Designing a minibinder against a BON domain-containing protein

The target is a BON domain-containing protein from Alcaligenaceae.

Target sequence: MIRNKLSRAVVMGAAVLALGACAGDPTPRDTAQYTEDASINTNVQAAVVGVPGVHANNIQVTTYEGVVTLRGTVDNKLAAQNAIQAARQVAGVKKVNFDLQLAQR

Starting binder sequence: SDLLERFEEAKRRNDLPKELVEDFKEILEKEKDKIIDKEDFELDAQFIKNQVKDMEGAEELIEMMEEIKDELS

Computed backbone of the complex, before any changes:
């Protein structure tokens, strides 16, 4: 059981490297970081748009090296606070930056 | 605090909207009582900056918000 667990982890790492090689320049460091950031970004976007007062058309989520940035417009301050907290709870997020505005003046 | 005095002077020198005055006064009260959260303050600062971008006299308020931000860092 444990030996199979270690072997499968090594195989998954090798498969990622092979995919990078097929794309020309082998980028296991770039591919691993890019894939991690893309996964974080997808998860954060799903979590944030699920917050009451946040609308998918009005919010932009970007992720770079585990740092998430939330930009856009929310309905109220509580929605902003909940969105930021939701983003922080996503696995892999190291820091959350925000540049938010209220939809209603 | 020094910020409250500056705010009262800015309010006297300029015809600031009542809604803005109340919002900013609440922020200063929180800062004075040491109950201000850095994240909560940054949200308020972003909302106020956007609200006041077309107002005369707003530069002092923006400067005060930046000073509070630096204090919380």
């Amino acid at each position: 059981m444990i030996r199979n667990k270690l072997s499968r982890a090594v195989v998954m790492g090798a498969a990622v490297l092979a995919l990078g090689a097929c794309a020309g320049d082998p980028t296991p460091r770039d591919t691993a970081q890019y894939t991690e950031d893309a996964s974080i970004n997808t998860n954060v976007q799903a979590a944030v748009v699920g917050v009451p007062g946040v609308h998918a058309n009005n919010i932009q989520v970007t992720t770079y090296e585990g740092v998430v940035t939330l930009r856009g417009t929310v309905d109220n301050k509580l929605a902003a606070q909940n969105a930021i907290q939701a983003a922080r709870q996503v696995a892999g997020v190291k820091k959350v930056n925000f540049d938010l505005q209220l939809a209603q003046r | 605090s020094d910020l409250l005095e500056r705010f009262e002077e800015a309010k006297r020198r300029n015809d600031l909207p009542k809604e803005l005055v109340e919002d900013f006064k609440e922020i200063l009260e929180k800062e004075k009582d040491k109950i201000i959260d850095k994240e909560d303050f940054e949200l308020d600062a972003q909302f106020i900056k956007n609200q006041v971008k077309d107002m005369e006299g707003a530069e002092e308020l923006i400067e005060m918000m930046e000073e509070i931000k630096d204090e919380l860092s």

All structures here are computed, so every effect on binding is a prediction rather than a measurement.

The first candidate, D40->F/L43->F, appears in the model to impair binding severely. Both positions lie on binder helix 3, where D40 forms a salt bridge with target K77 and a hydrogen bond with Q81, and L43 nestles among target A80, Q81, I84 and F98. The variant has no reliable bound structure. Lost polar contacts and crowding by the rings are both plausible causes, and the starting design remains the running best.

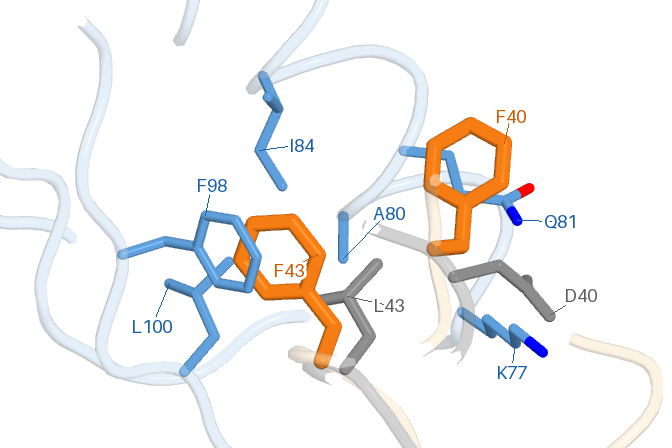
D40->F/L43->F laid onto the earlier pose near target K77, Q81, I84 and F98, with old side chains gray, new ones orange and target residues blue. Only one of the repeated predictions is pictured each time, with dashes for its possible hydrogen bonds; a bond that most other predictions lack is treated as absent in the text.

In its D40->I/N50->T form, the binder is predicted to hold the target more loosely. Isoleucine cannot reproduce the polar contacts of D40, and threonine puts a branched side chain where N50 rests against target Q101. The new contacts are uncertain, but a second setback without D40 suggests that its charge is useful. Neither mutation is kept.

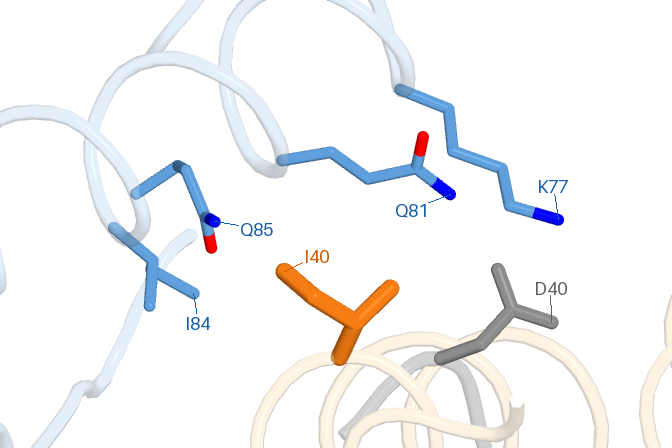
D40->I beside target K77, Q81, I84 and Q85.

Once E39->D/E66->K is introduced, the modeled interaction strengthens. On helix 3, the shorter D39 keeps the salt bridge to target R88 but gives up the contact with F98. Position 66, on helix 4, has no persistent target contact before or after. The contacts do not explain the gain, and both mutations enter the running best.

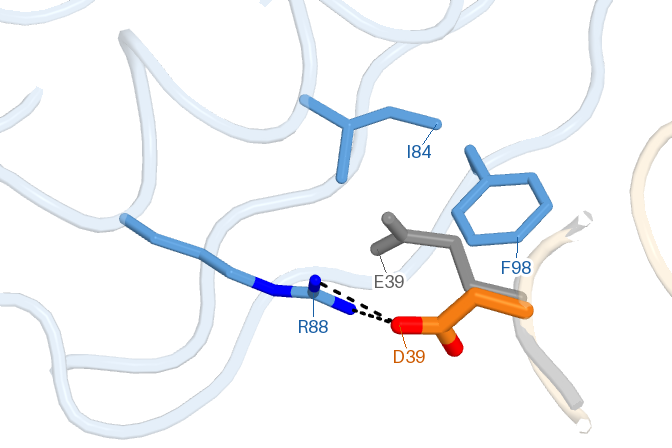
E39->D with target I84, R88 and F98.

As a variant of the running best, Q46->I/F47->L is a stronger predicted binder. Binder Q46 hydrogen-bonds to the backbone of target F98 and L100, in a strand. Isoleucine loses those bonds but still lies against F98 and D99, while L47 keeps the phenylalanine's contacts with target K77, L100, Q101 and L102. Elsewhere, binder L4 now meets target K77, and binder N50 gains a hydrogen bond to target D99. The aliphatic pair may let helix 3 settle better against the strand, and both are carried forward.

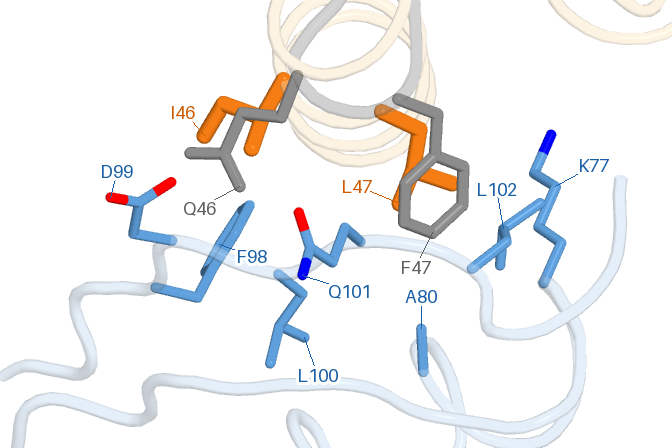
Q46->I/F47->L with target K77, A80 and F98 through L102.

Against the running best, the D39->W/I46->N variant loses on predicted affinity. W39 trades the salt bridge with target R88 for contact with Q81. N46 still touches target F98 and D99 and adds hydrogen bonds to D99 and the L100 backbone. Those bonds may not repay the cost of stripping water from an amide, or the missing salt bridge may dominate. The candidate is dropped.

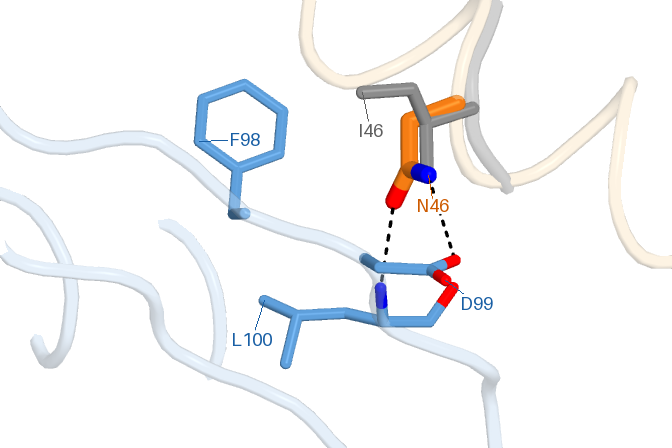
I46->N with target F98, D99 and L100.

The expected effect of I46->F/N50->Y on affinity is strongly detrimental. In the running best, N50 hydrogen-bonds to target D99 and the L100 backbone and leans on Q101, one helical turn from binder I46. The variant cannot be placed with confidence. Two aromatic rings may be too bulky this close to the strand, and tyrosine is unlikely to reproduce the asparagine's bonds.

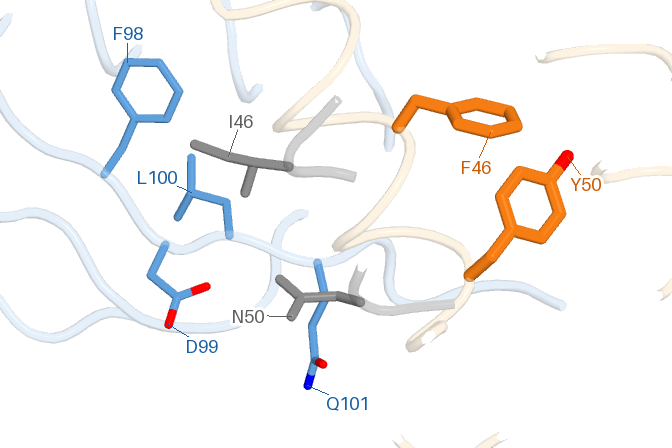
I46->F/N50->Y overlaid on the earlier pose, with target F98 through Q101.

D44->Y/I46->D appears to impair predicted binding greatly. On helix 3, tyrosine removes the charge that pairs D44 with target K77, while aspartate puts a negative charge next to target F98 and the acidic D99. Either could be costly, but there is no dependable complex to inspect, and the running best stands.

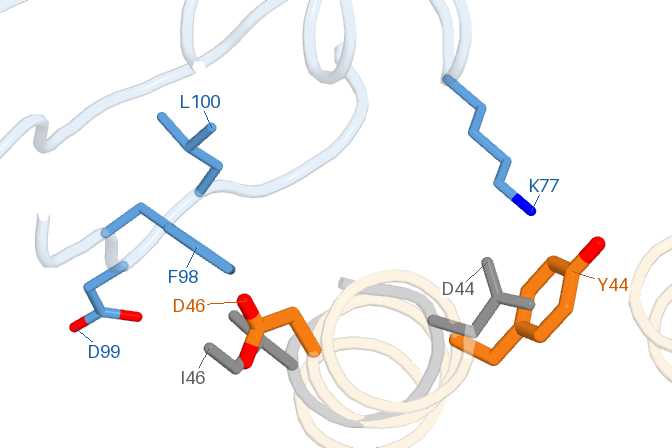
D44->Y/I46->D overlaid on the earlier pose, with target K77, F98, D99 and L100.

With K38->E/I46->Q in place, the binder is expected to bind far more loosely. K38, on helix 3, has no lasting target contact, and the variant finds no convincing position on the target. Losing the hydrophobic contact of I46 with target F98 could matter. However, the starting design accommodates Q46 alongside F47, so the changed neighbor or the charge reversal at 38 may contribute.

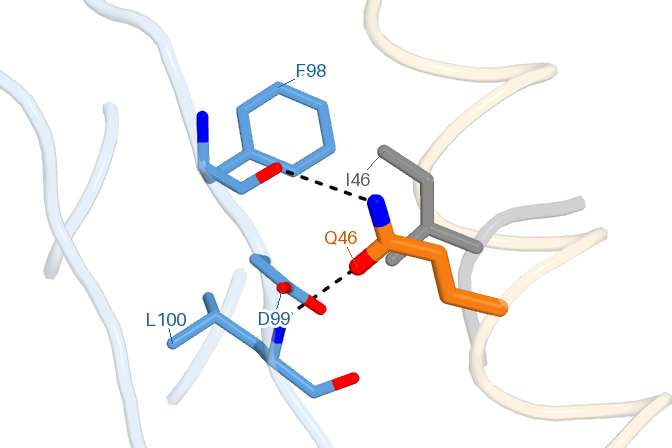
I46->Q beside target F98, D99 and L100.

Once L4->E/I46->E is introduced, the computed interaction weakens sharply. L4, on binder helix 1, touches target K77, so an acid there might seem a reasonable partner, but no trustworthy bound structure emerges. As with aspartate, glutamate at 46 may be repelled by target D99, though its effect cannot be separated from the loss of L4.

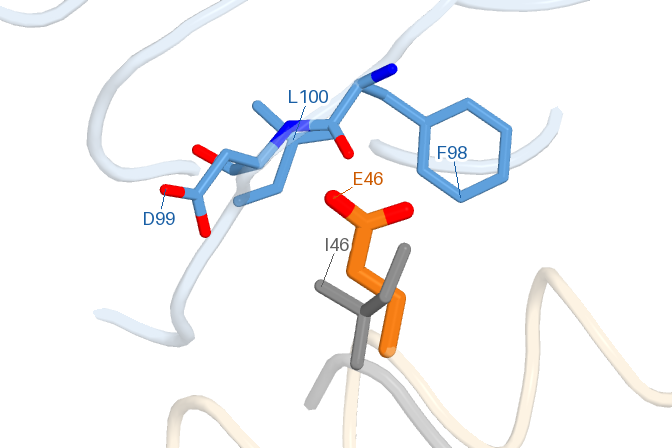
I46->E overlaid on the earlier pose, with target F98, D99 and L100.

As a variant of the running best, D2->W/E42->Y is predicted to be a much weaker binder. D2, in the binder's N-terminal loop, forms a salt bridge with target K77, whereas W2 finds no stable partner. On helix 3, Y42 lies against target F98 as E42 does. The lost salt bridge is the clearest change and so the likelier cause.

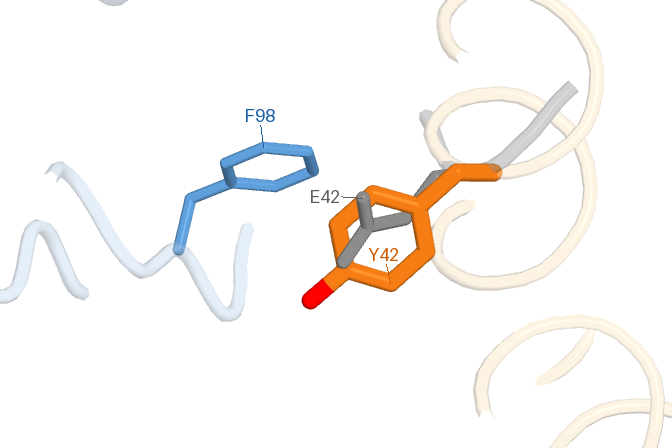
E42->Y next to target F98.

Against the running best, D39->E/N50->W loses heavily on computed affinity. Its bound arrangement is unresolved. Glutamate at 39 pairs with target R88 in the starting design, so suspicion falls mainly on the tryptophan, which replaces a small amide bonded to target D99 and the L100 backbone with a large ring system.

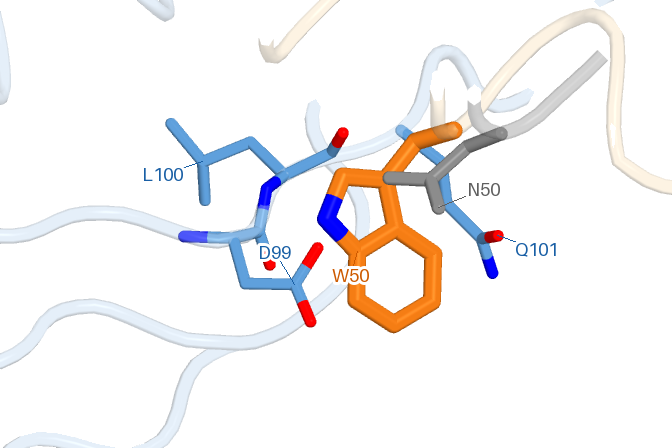
N50->W overlaid on the earlier pose, with target D99, L100 and Q101.

The predicted effect of D2->S/I46->L on affinity is detrimental. S2 only grazes target K77, where D2 makes a salt bridge. L46 keeps the contacts with target F98 and D99 and also reaches L100, yet the pair still falls short. This again hints that the acid at position 2 matters, and D2 and I46 stay.

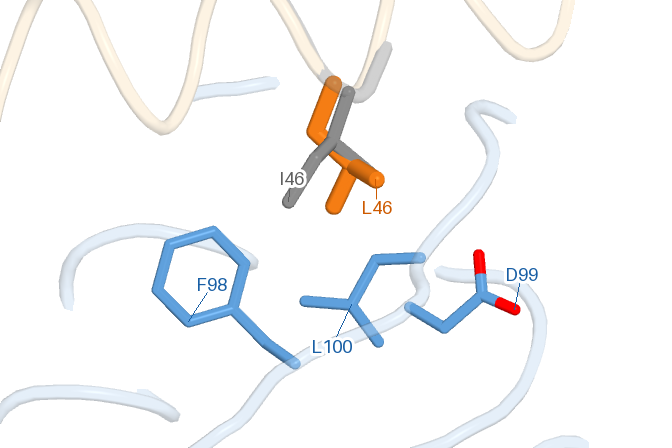
I46->L with target F98, D99 and L100.

L47->R/K49->R appears in the model to impair binding badly. Binder L47 sits among target K77, L100, Q101 and L102, while K49, also on helix 3, just brushes target D99. The new contacts cannot be assigned reliably, but arginine at 47 would bring a positive charge among leucines and beside a lysine, probably a poor match. Both mutations are discarded.

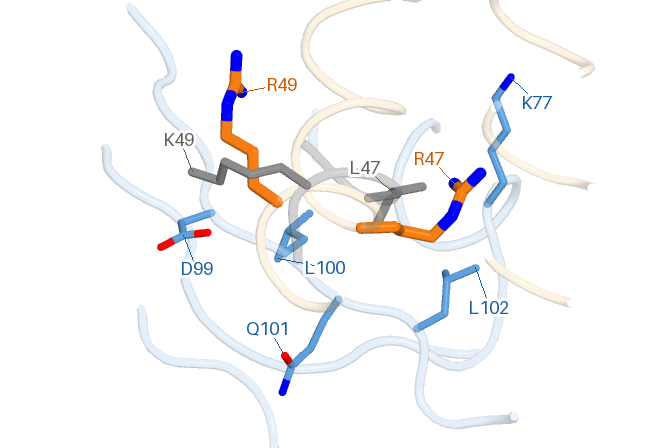
L47->R/K49->R overlaid on the earlier pose, with target K77 and D99 through L102.

With I36->T/Q51->E in place, the binder is expected to bind more tightly. Q51, on helix 3, makes only glancing contact with target L102, whereas E51 forms a salt bridge with R105 in a target loop. Binder loop position 36 has no consistent target contact in either form. The new charge pair is the likelier explanation, although it is not tested alone, and both mutations join the running best.

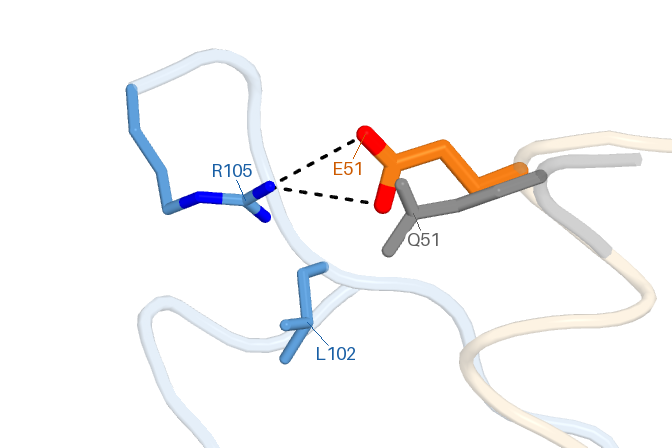
Q51->E with target L102 and R105.

Once L4->I/E51->R is introduced, the predicted interaction becomes much weaker. I4 loses the leucine's contact with target K77, and R51 loses the salt bridge to target R105, whose charge it now shares. Binder K30 also ends up near target K77, another meeting of positive charges. A regained hydrogen bond from binder D40 to target Q81 apparently cannot compensate, so L4 and E51 stay.

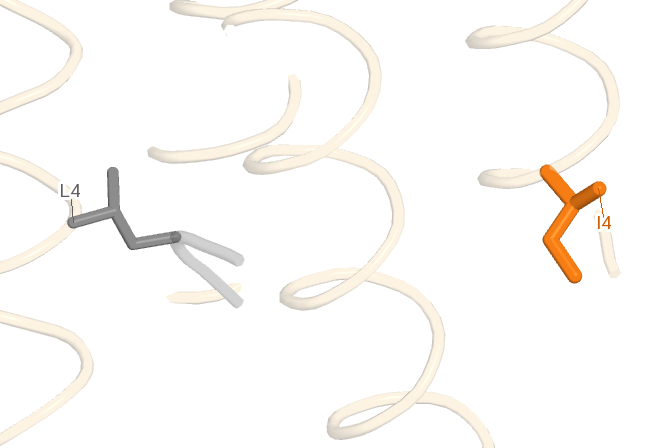
L4->I with the old binder laid onto the new pose and no target residue close enough to draw.

As a variant of the running best, E42->F/I46->V is a stronger binder in the model. V46 touches target L100 as well as F98 and D99, while F42 only skims F98, against which E42 was seated. Leucine at 46 also reaches L100 in a losing candidate, so that contact alone does not ensure a gain. Valine's compactness may help, as may removing the charge at 42. Both mutations are kept.

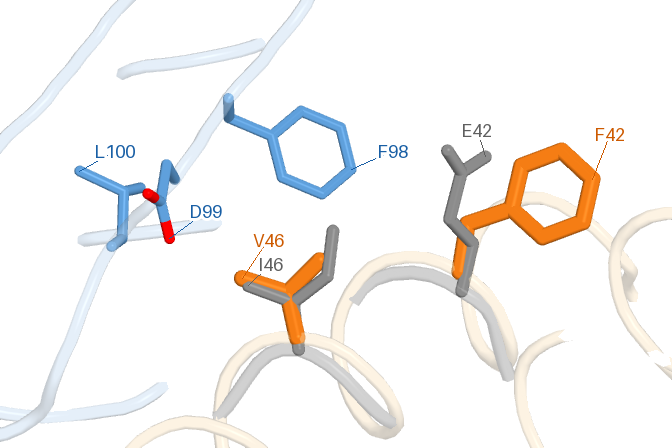
E42->F/I46->V with target F98, D99 and L100.

Against the running best, F42->R/L47->I loses on predicted affinity. R42 makes fuller contact with target F98 but brings its positive charge close to target R88. I47 retains only target L102, losing K77, L100 and Q101, which suggests that side-chain shape matters here as well as hydrophobicity. Neither mutation is kept.

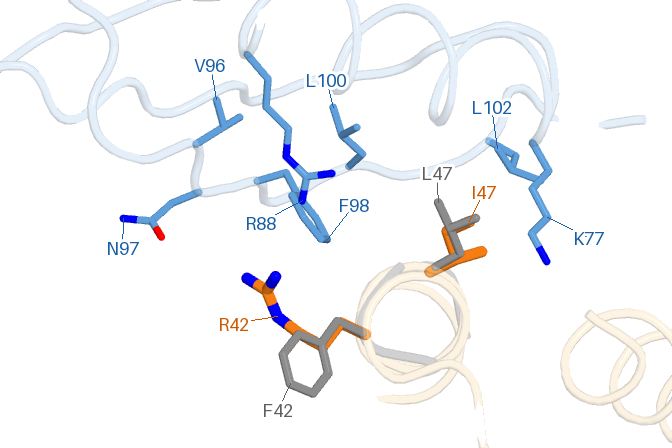
F42->R/L47->I with target K77, R88, F98, L100 and L102.

The best design overall carries I36->T/E39->D/E42->F/Q46->V/F47->L/Q51->E/E66->K. It is predicted to bind far better than the starting design, and its interface is modeled with confidence.

Final binder sequence: SDLLERFEEAKRRNDLPKELVEDFKEILEKEKDKITDKDDFFLDAVLIKNEVKDMEGAEELIEMMKEIKDELS

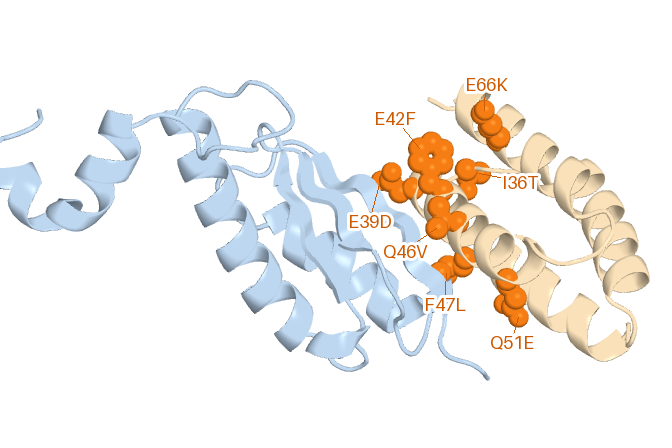
The whole final complex, with the target pale blue, the binder pale orange and side chains that differ from the start as orange spheres.

For this target, the predictions favor a helix with a compact aliphatic center. Binder L43 sits between the target's helical residues and F98, V46 lies along target F98 to L100, and L47 spans target K77 and L100 to L102. Beside them, binder N50 supplies a small amide that bonds to target D99 and the strand backbone. Since the mutations come in pairs, each single-position preference is an inference.

Around that center, the predictions favor complementary charges. In the final model, binder D2, D40 and D44 pair with target K77, with binder L4 alongside, and binder K49 pairs with target D99. Target R105 pairs with binder E8, although binder K11 is also close. Acids at binder positions 39 and 51 accompany gains, but their salt bridges are not among the final contacts, so they are less certain anchors. The predictions argue against removing the acids around target K77, and against giving the binder large rings at 43, 46 or 50, acids at 46, isoleucine at 4 or 47, or arginine at 42, 47 or 51.